# Designing a minibinder against a LigA subunit domain protein

The target is an extradiol ring-cleavage dioxygenase LigAB LigA subunit domain-containing protein from Bacillaceae.

Target sequence: MRFKYNLQRDWNLTIERGRKDLSAYEINKLFHAISVNEEVKQRYIENRETVMNEYHLNKQEQRMVVENDFAALTEYGVNGLILMRIKDVHQVPVPDMLKSLKSREL

Starting binder: DEDEKIEEDVDMQLDEILDFFYVSLEAVKSKKKKEKIKELFKKMEDLILDAAEDYEKNNKPPSLIPSYAFFDPDFYYDLNELWKEILRILVKS

This is the structural model for those sequences.
């Protein structure tokens, strides 16, 4: 079947299958919004703590984001596309991102 | 224009993955590992393009496009599993 992903989905089944991703939901939502909404991006650059609070990131999540702890973010369930968006807005070169990712066994 | 934002998001995702792919290939010495990473990248590219096509065909009329997280958690799960496979190759390299 050509359409593997049903974009008009059964949310109950999707939630059970993606529970690990749901724990990282707030981080994923924030950095997706930053990537598609220039106003959110600029507000984040100007005062990221305020924006992270508005998106309901808890203290642990904010710490991992602020410290660019890509390995911890990966273990937490943040997907690779969102990691790349964090890298871009934080201006982290890919070699430095790889060094962070290699700091832990995944 | 929501359609324009979706196209820009797909292009940005592909550019980001491509950049990671080239750096990953430079970090790997084994020809077999390079070929595996190329295969995994192709699968990631196909996932992104298929999801964008499905989104355009099935959900395009809603003017308030949900974020990718609401949009398809299964897409992000599948993409992240491919991403992790690449990372496991890099860690062992």
């Amino acid at each position: 079947m050509r359409f593997k992903y049903n974009l008009q989905r059964d949310w109950n089944l999707t939630i059970e299958r993606g529970r690990k991703d749901l724990s990282a939901y707030e981080i994923n939502k924030l950095f997706h919004a930053i990537s598609v909404n220039e106003e959110v991006k600029q507000r984040y650059i100007e005062n990221r703590e305020t924006v992270m609070n508005e998106y309901h990131l808890n203290k642990q999540e904010q710490r991992m984001v602020v410290e660019n702890d890509f390995a911890a973010l990966t273990e937490y369930g943040v997907n690779g596309l969102i990691l790349m968006r964090i890298k871009d807005v934080h201006q982290v070169p890919v070699p430095d991102m790889l060094k962070s990712l290699k700091s832990r066994e995944l | 224009d929501e359609d324009e934002k979706i196209e820009e998001d797909v292009d940005m995702q592909l550019d980001e993955i491509l950049d990671f792919f080239y750096v990953s290939l430079e970090a790997v010495k084994s020809k077999k590992k390079k070929e595996k990473i190329k295969e995994l990248f192709k699968k990631m590219e196909d996932l992104i393009l298929d999801a964008a096509e499905d989104y355009e065909k099935n959900n395009k009329p809603p003017s308030l496009i949900p974020s990718y997280a609401f949009f398809d958690p299964d897409f992000y799960y599948d993409l992240n599993e491919l991403w992790k496979e690449i990372l496991r190759i890099l860690v062992k390299s």

All structures and binding effects described here are computed predictions, not measurements.

## F to V at position 70, Y to N at position 76

Relative to the parent sequence (the best design so far), is this variant predicted to bind more tightly or more loosely?

Result: Tighter, in the prediction.

Both binder aromatics only graze the target. In a shifted pose, loop residue V70 rests against target N79 and L81, while N76, in helix 3, meets target L22 and hydrogen-bonds to N79. Smaller side chains may let this region settle closer. Both changes carry forward.

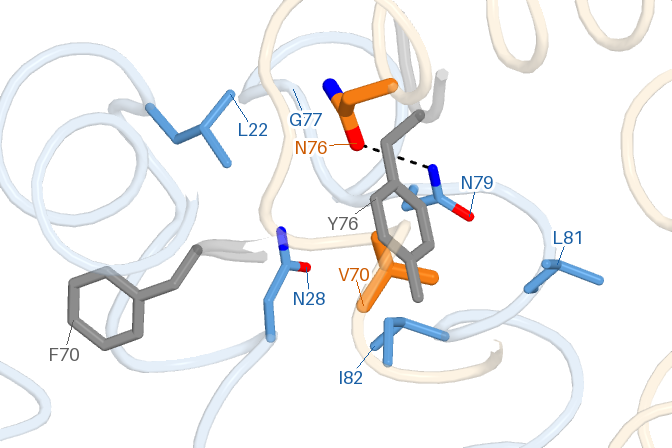
F to V at position 70 and Y to N at position 76 near target L22, N79 and L81, with the old binder overlaid on the new pose (old side chains gray, new orange, target blue). Only one of the repeated predictions is pictured each time, with dashes for its possible hydrogen bonds; the description keeps to bonds found in a majority of the models.

## F to T at position 20, V to I at position 70

Are these changes expected to enhance or reduce affinity?

Result: Expected to be reducing.

In helix 1, binder F20 covers target M84, V94 and L101, whereas threonine just brushes M84. Binder I70 trades target N79 and L81 for N28, H32 and I82. Uncovering the hydrophobic patch plausibly outweighs any gain in the loop.

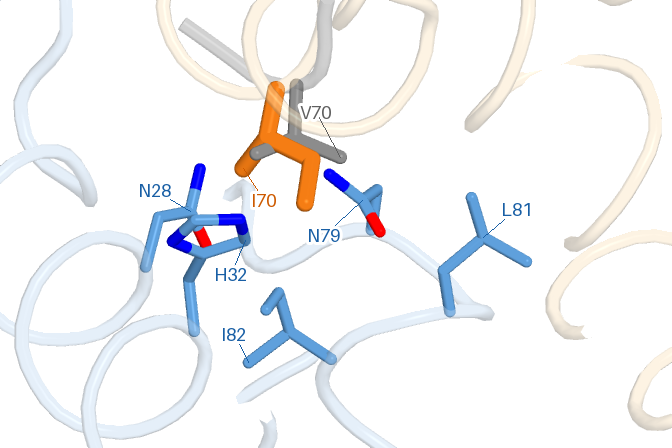
V to I at position 70 near target N28, H32 and I82.

## D to L at position 50, N to I at 80, L to R at 90, V to M at 91

What is the expected binding outcome?

Result: Greatly diminished binding is predicted.

No reliable complex emerges. In the parent sequence, N80 hydrogen-bonds to the target's G80 backbone and L90 touches target L98, while D50 and V91 make marginal contact. Isoleucine cannot form that bond, and arginine brings charge to a nonpolar contact, so either could contribute.

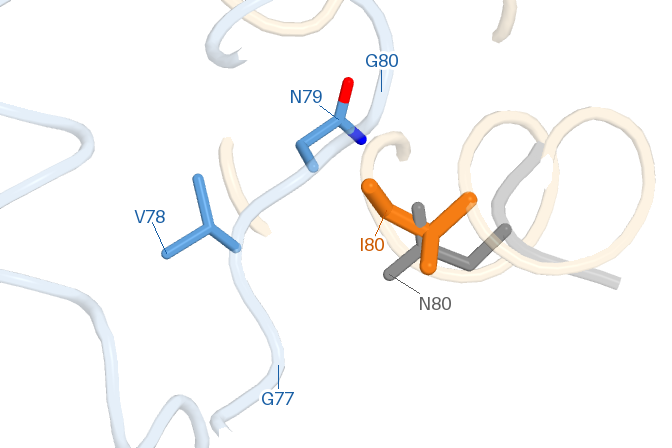
N to I at position 80, overlaid on the parent pose near target N79 and G80.

## M to L at position 12, A to I at position 27

Does the model make this variant a tighter or a looser binder?

Result: A tighter predicted binder.

The local contacts do not explain it. In helix 1, binder position 12 loses faint contact with target S35 and R85, and position 27 still only skims target L98. The pose shifts, however: binder D19 gains a salt bridge to target K87, and binder L47 and A51 meet target F3. Both changes are kept.

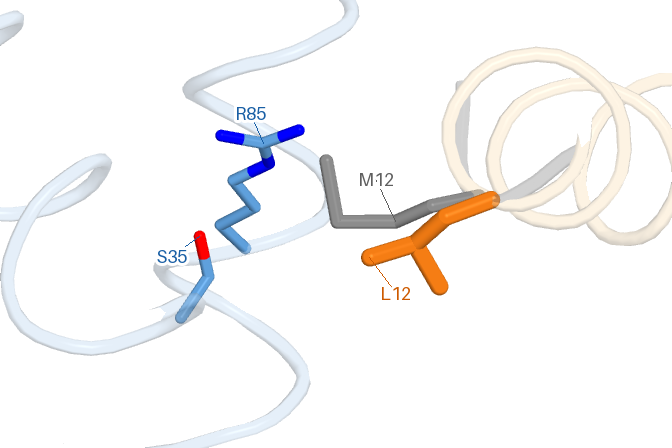
M to L at position 12 near target S35 and R85.

## E to D at position 8, N to R at 76, D to N at 78, R to F at 88

Should we expect affinity to rise or fall?

Result: Expected to fall sharply.

The model cannot place this variant with confidence. Binder E8 and R88 have little target contact to lose, but N76 hydrogen-bonds to target N79, and D78 to the backbone of target R2 and F3. Bulky arginine and the loss of aspartate's charge may disrupt these bonds.

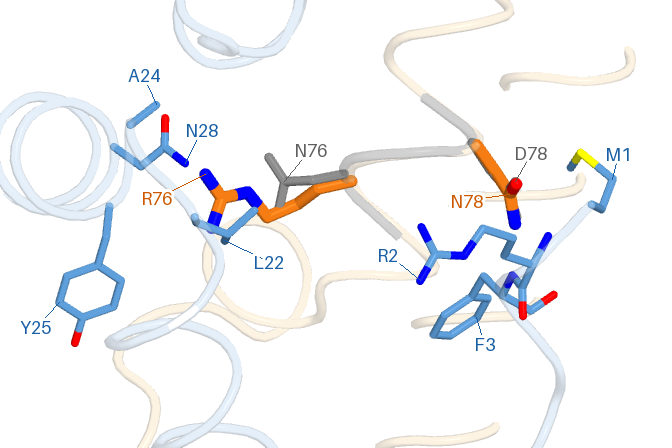
N to R at position 76 and D to N at position 78, overlaid on the parent pose near target R2, F3 and L22.

## D to E at position 19, K to L at 84, V to A at 91, K to N at 92

How is binding predicted to respond?

Result: Binding is predicted to improve.

Binder E19 retains aspartate's contact with target M84 and its K87 salt bridge, and the longer side chain also reaches V94. In helix 3, L84 newly grazes target T74, A91 largely withdraws from target K102, and position 92 remains uninvolved. Binder Y68 also gains a hydrogen bond to target R9. The extra reach may help, but no change is isolated. All four enter the parent sequence.

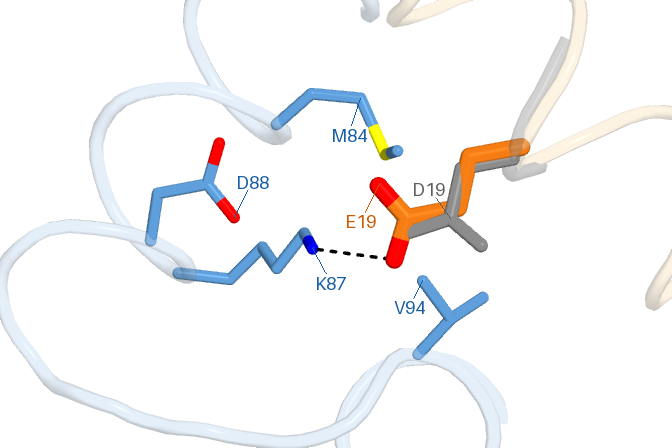
D to E at position 19 near target M84, K87, D88 and V94.

## Y to R at position 77, L to V at position 90

Is the predicted binding tighter or looser than that of the parent sequence?

Result: Neither; predicted affinity is about the same.

Binder position 77 loses contact with target R2, and position 90 leaves target L98 to graze K102. New contacts, including a salt bridge from binder D50 to target R2, may compensate. Neither change is kept.

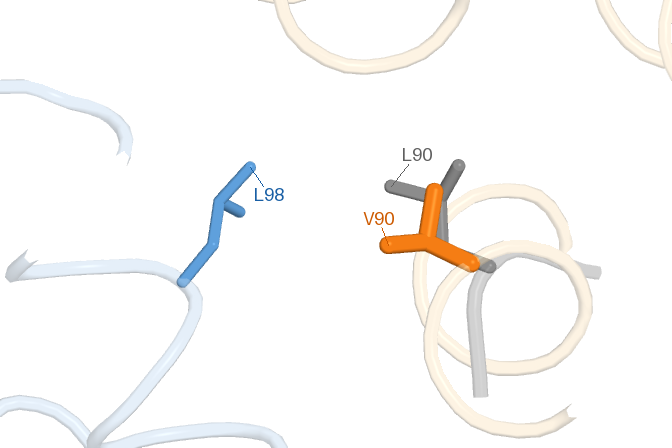
L to V at position 90 near target L98.

## L to Y at position 87, S to A at position 93

Is this pair expected to be affinity-enhancing or affinity-reducing?

Result: Expected to be neither.

Binder L87 touches target L101. Tyrosine adds K102 and L106 and hydrogen-bonds to the target backbone, while binder position 93 stays out of contact. The added contacts bring no clear gain, perhaps because burying a hydroxyl costs as much as its bonds return. The parent sequence stands.

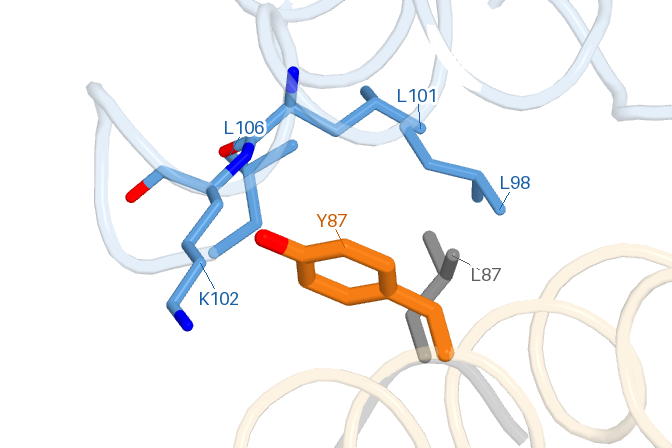
L to Y at position 87 near target L101, K102 and L106.

## V to E at position 23, Y to R at position 77

What binding outcome should we expect?

Result: Much weaker predicted binding.

Binder V23 lies against target V94 and P95, but glutamate keeps only V94. Binder R77 again lets go of target R2, and helix 2 loses contacts with target F3 and Y5. Since R77 was tolerated in another pairing, the likelier cause is the charge placed against a hydrophobic patch.

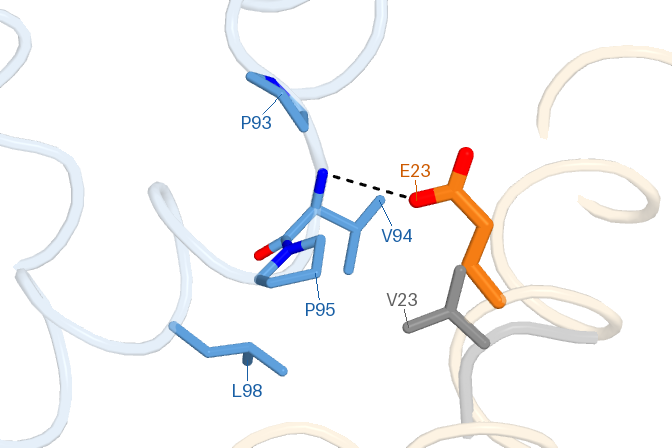
V to E at position 23 near target V94 and P95.

## P to Y at position 61, P to Y at position 73

Is this variant modelled as a tighter or a looser binder?

Result: Far looser, as modelled.

No dependable binding pose is found. In the parent sequence, loop residue P61 touches target W11, and P73 nestles among target R17, G18, D21 and L22 at the start of binder helix 3. Tyrosines may crowd these sites, and they give up proline's backbone rigidity.

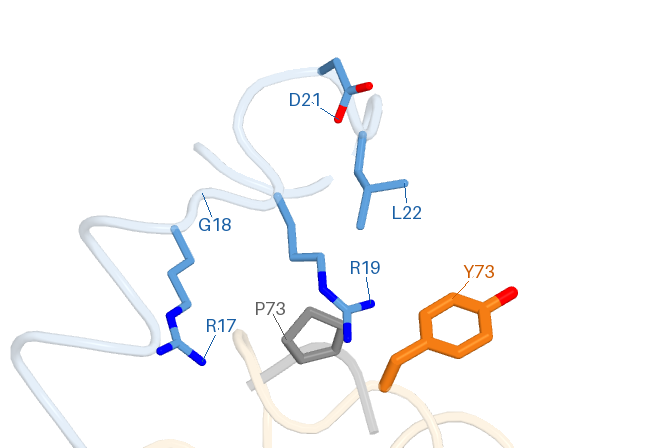
P to Y at position 73 near target R17, G18, D21 and L22.

## V to D at position 23, V to A at position 70

Which way are these changes expected to move affinity?

Result: Expected to reduce it greatly.

Like glutamate, aspartate at binder position 23 loses target P95, again suggesting that acids suit this patch poorly. Binder V70 by now touches target N28, K29 and H32, with a backbone hydrogen bond to N28; alanine keeps only a nonbonded touch on N28. Both losses may matter.

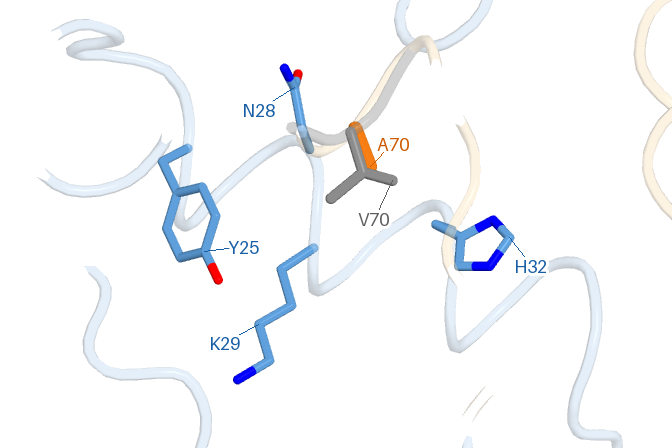
V to A at position 70 near target N28, K29 and H32.

## Q to K at position 13, F to Q at 71, P to F at 73, L to D at 90

What is the expected effect on binding?

Result: Severely diminished binding is expected.

The complex cannot be modelled reliably. Binder F71 normally lies against target W11, T14 and I15, while Q13 and L90 touch target L81 and L98. The variant puts polar or charged groups at these largely nonpolar sites and again replaces P73 with an aromatic. The cause cannot be singled out.

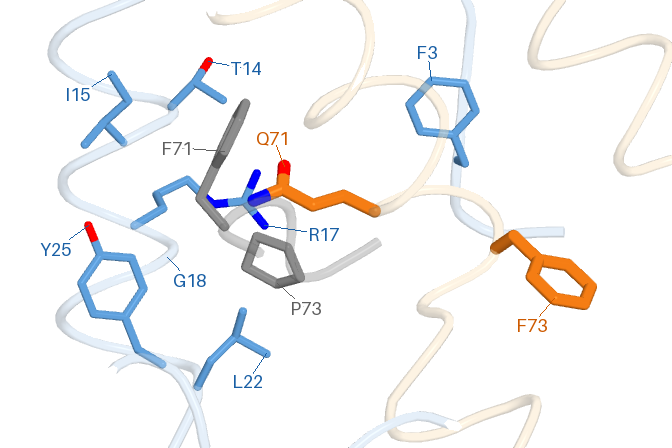
F to Q at position 71 and P to F at position 73, overlaid on the parent pose near target T14, I15, G18 and L22.

## E to D at position 19, F to L at position 71

Compared with the parent sequence, is predicted binding tighter or looser?

Result: Predicted to be much looser.

Binder D19 keeps the salt bridge to target K87 but loses M84 and V94. Binder L71 retains target I15 but moves from W11 and T14 toward Y25, N28 and K29, losing a backbone hydrogen bond with G18. Earlier parent sequences tolerated D19, so the missing ring is the stronger suspect.

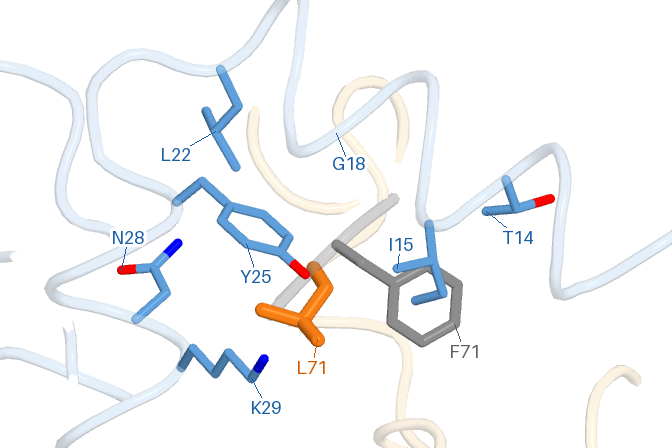
F to L at position 71 near target T14, I15, Y25 and N28.

## L to D at position 12, Q to Y at 13, E to Y at 16, I to T at 48

Is this set expected to enhance or reduce affinity?

Result: Expected to be strongly reducing.

Binder Y16 exchanges a salt bridge with target R85 for a hydrogen bond to D88, and Y13 still touches target L81. Binder positions 12 and 48 lose faint contacts, and E19 loses target M84 and V94. The broken salt bridge, or new polar residues unsettling the binder's helices, could be responsible.

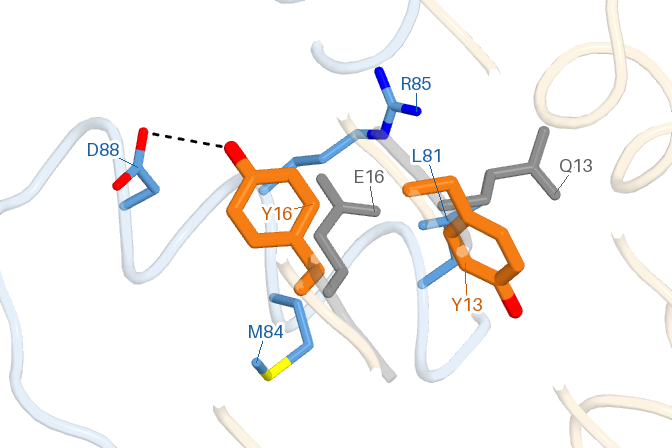
E to Y at position 16 and Q to Y at position 13 near target L81, R85 and D88.

## N to E at position 76, D to S at position 78

What outcome is expected for binding?

Result: A large loss of binding is predicted.

The prediction yields no trustworthy pose. Glutamate lacks the amide with which binder N76 can bond to target N79, and serine may be too short to reach the backbone of target R2 and F3. These positions have only been changed together, so their roles remain entangled.

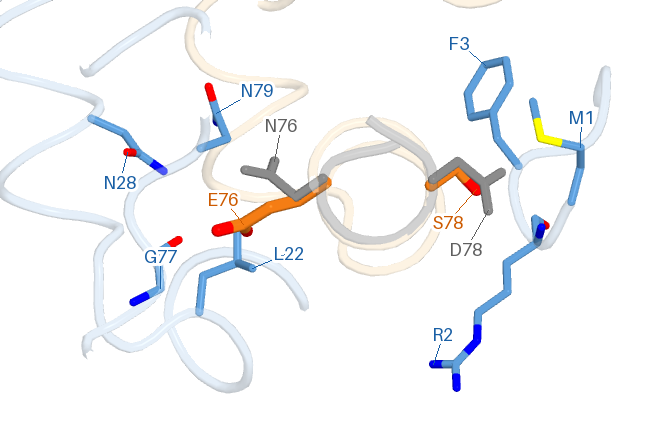
N to E at position 76 and D to S at position 78, overlaid on the parent pose near target R2, F3 and N79.

## N to K at position 58, F to I at 75, W to V at 83, L to V at 90

Does the prediction favor tighter or looser binding for this variant?

Result: Far looser predicted binding.

Its placement on the target is uncertain. Binder loop residue N58 hydrogen-bonds to the backbone of target N6, Q8 and R9, a network lysine is unlikely to reproduce. Binder F75 covers target F3 and L81, and W83 covers target G80 and M84, so smaller replacements may leave gaps. Shortening binder L90, which touches target L98, was tolerated in an earlier pairing.

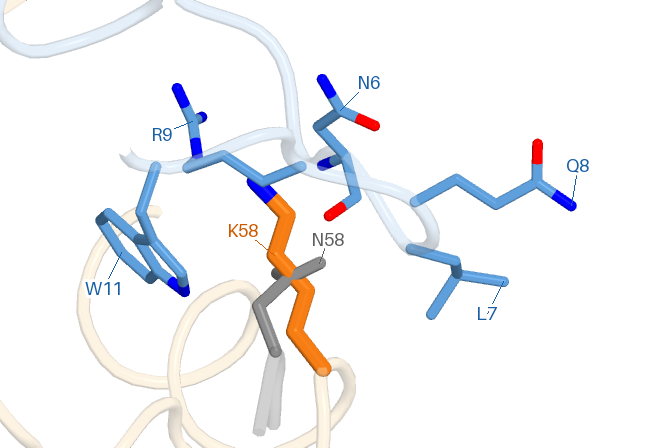
N to K at position 58, overlaid on the parent pose near target N6, Q8, R9 and W11.

## The final design

The best design is predicted to bind far better than the start, with a confidently modelled interface. It carries L12, E19, I27, V70, N76, L84, A91 and N92.

Final binder: DEDEKIEEDVDLQLDEILEFFYVSLEIVKSKKKKEKIKELFKKMEDLILDAAEDYEKNNKPPSLIPSYAVFDPDFNYDLNELWLEILRILANS

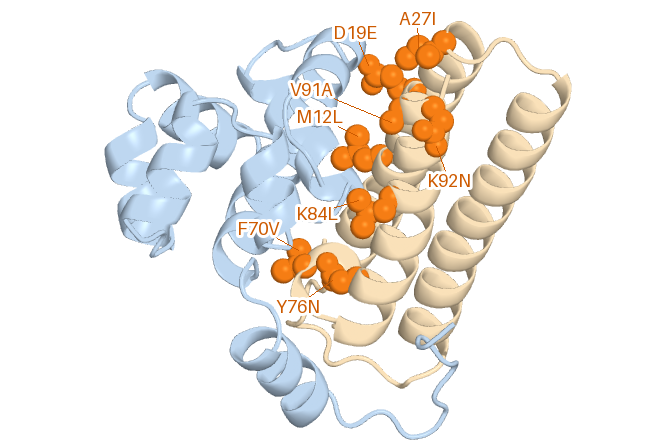
The final complex, with the target pale blue, the binder pale orange and the changed side chains as orange spheres.

## What the predictions favor

Because the changes came in groups, these preferences are inferences. On binder helix 1, the predictions favor hydrophobic F20 and V23 against target V94, P95 and L98, flanked by glutamates at 16 and 19 that pair with target R85 and K87.

In the binder's loop and the start of helix 3, they favor valine at 70 against target N28, K29 and H32, an aromatic at 71 against target W11 and I15, and compact proline at 73. Short polar N58, N76 and D78 supply hydrogen bonds to the target's N-terminal backbone and N79, while large F75 and W83 cover target F3, L81 and M84. Binder positions 77, 87 and 90 appear more forgiving.

The predictions argue against acids at binder position 23, aromatics at 73, shrinking the interface aromatics, and replacing the short hydrogen-bonding side chains.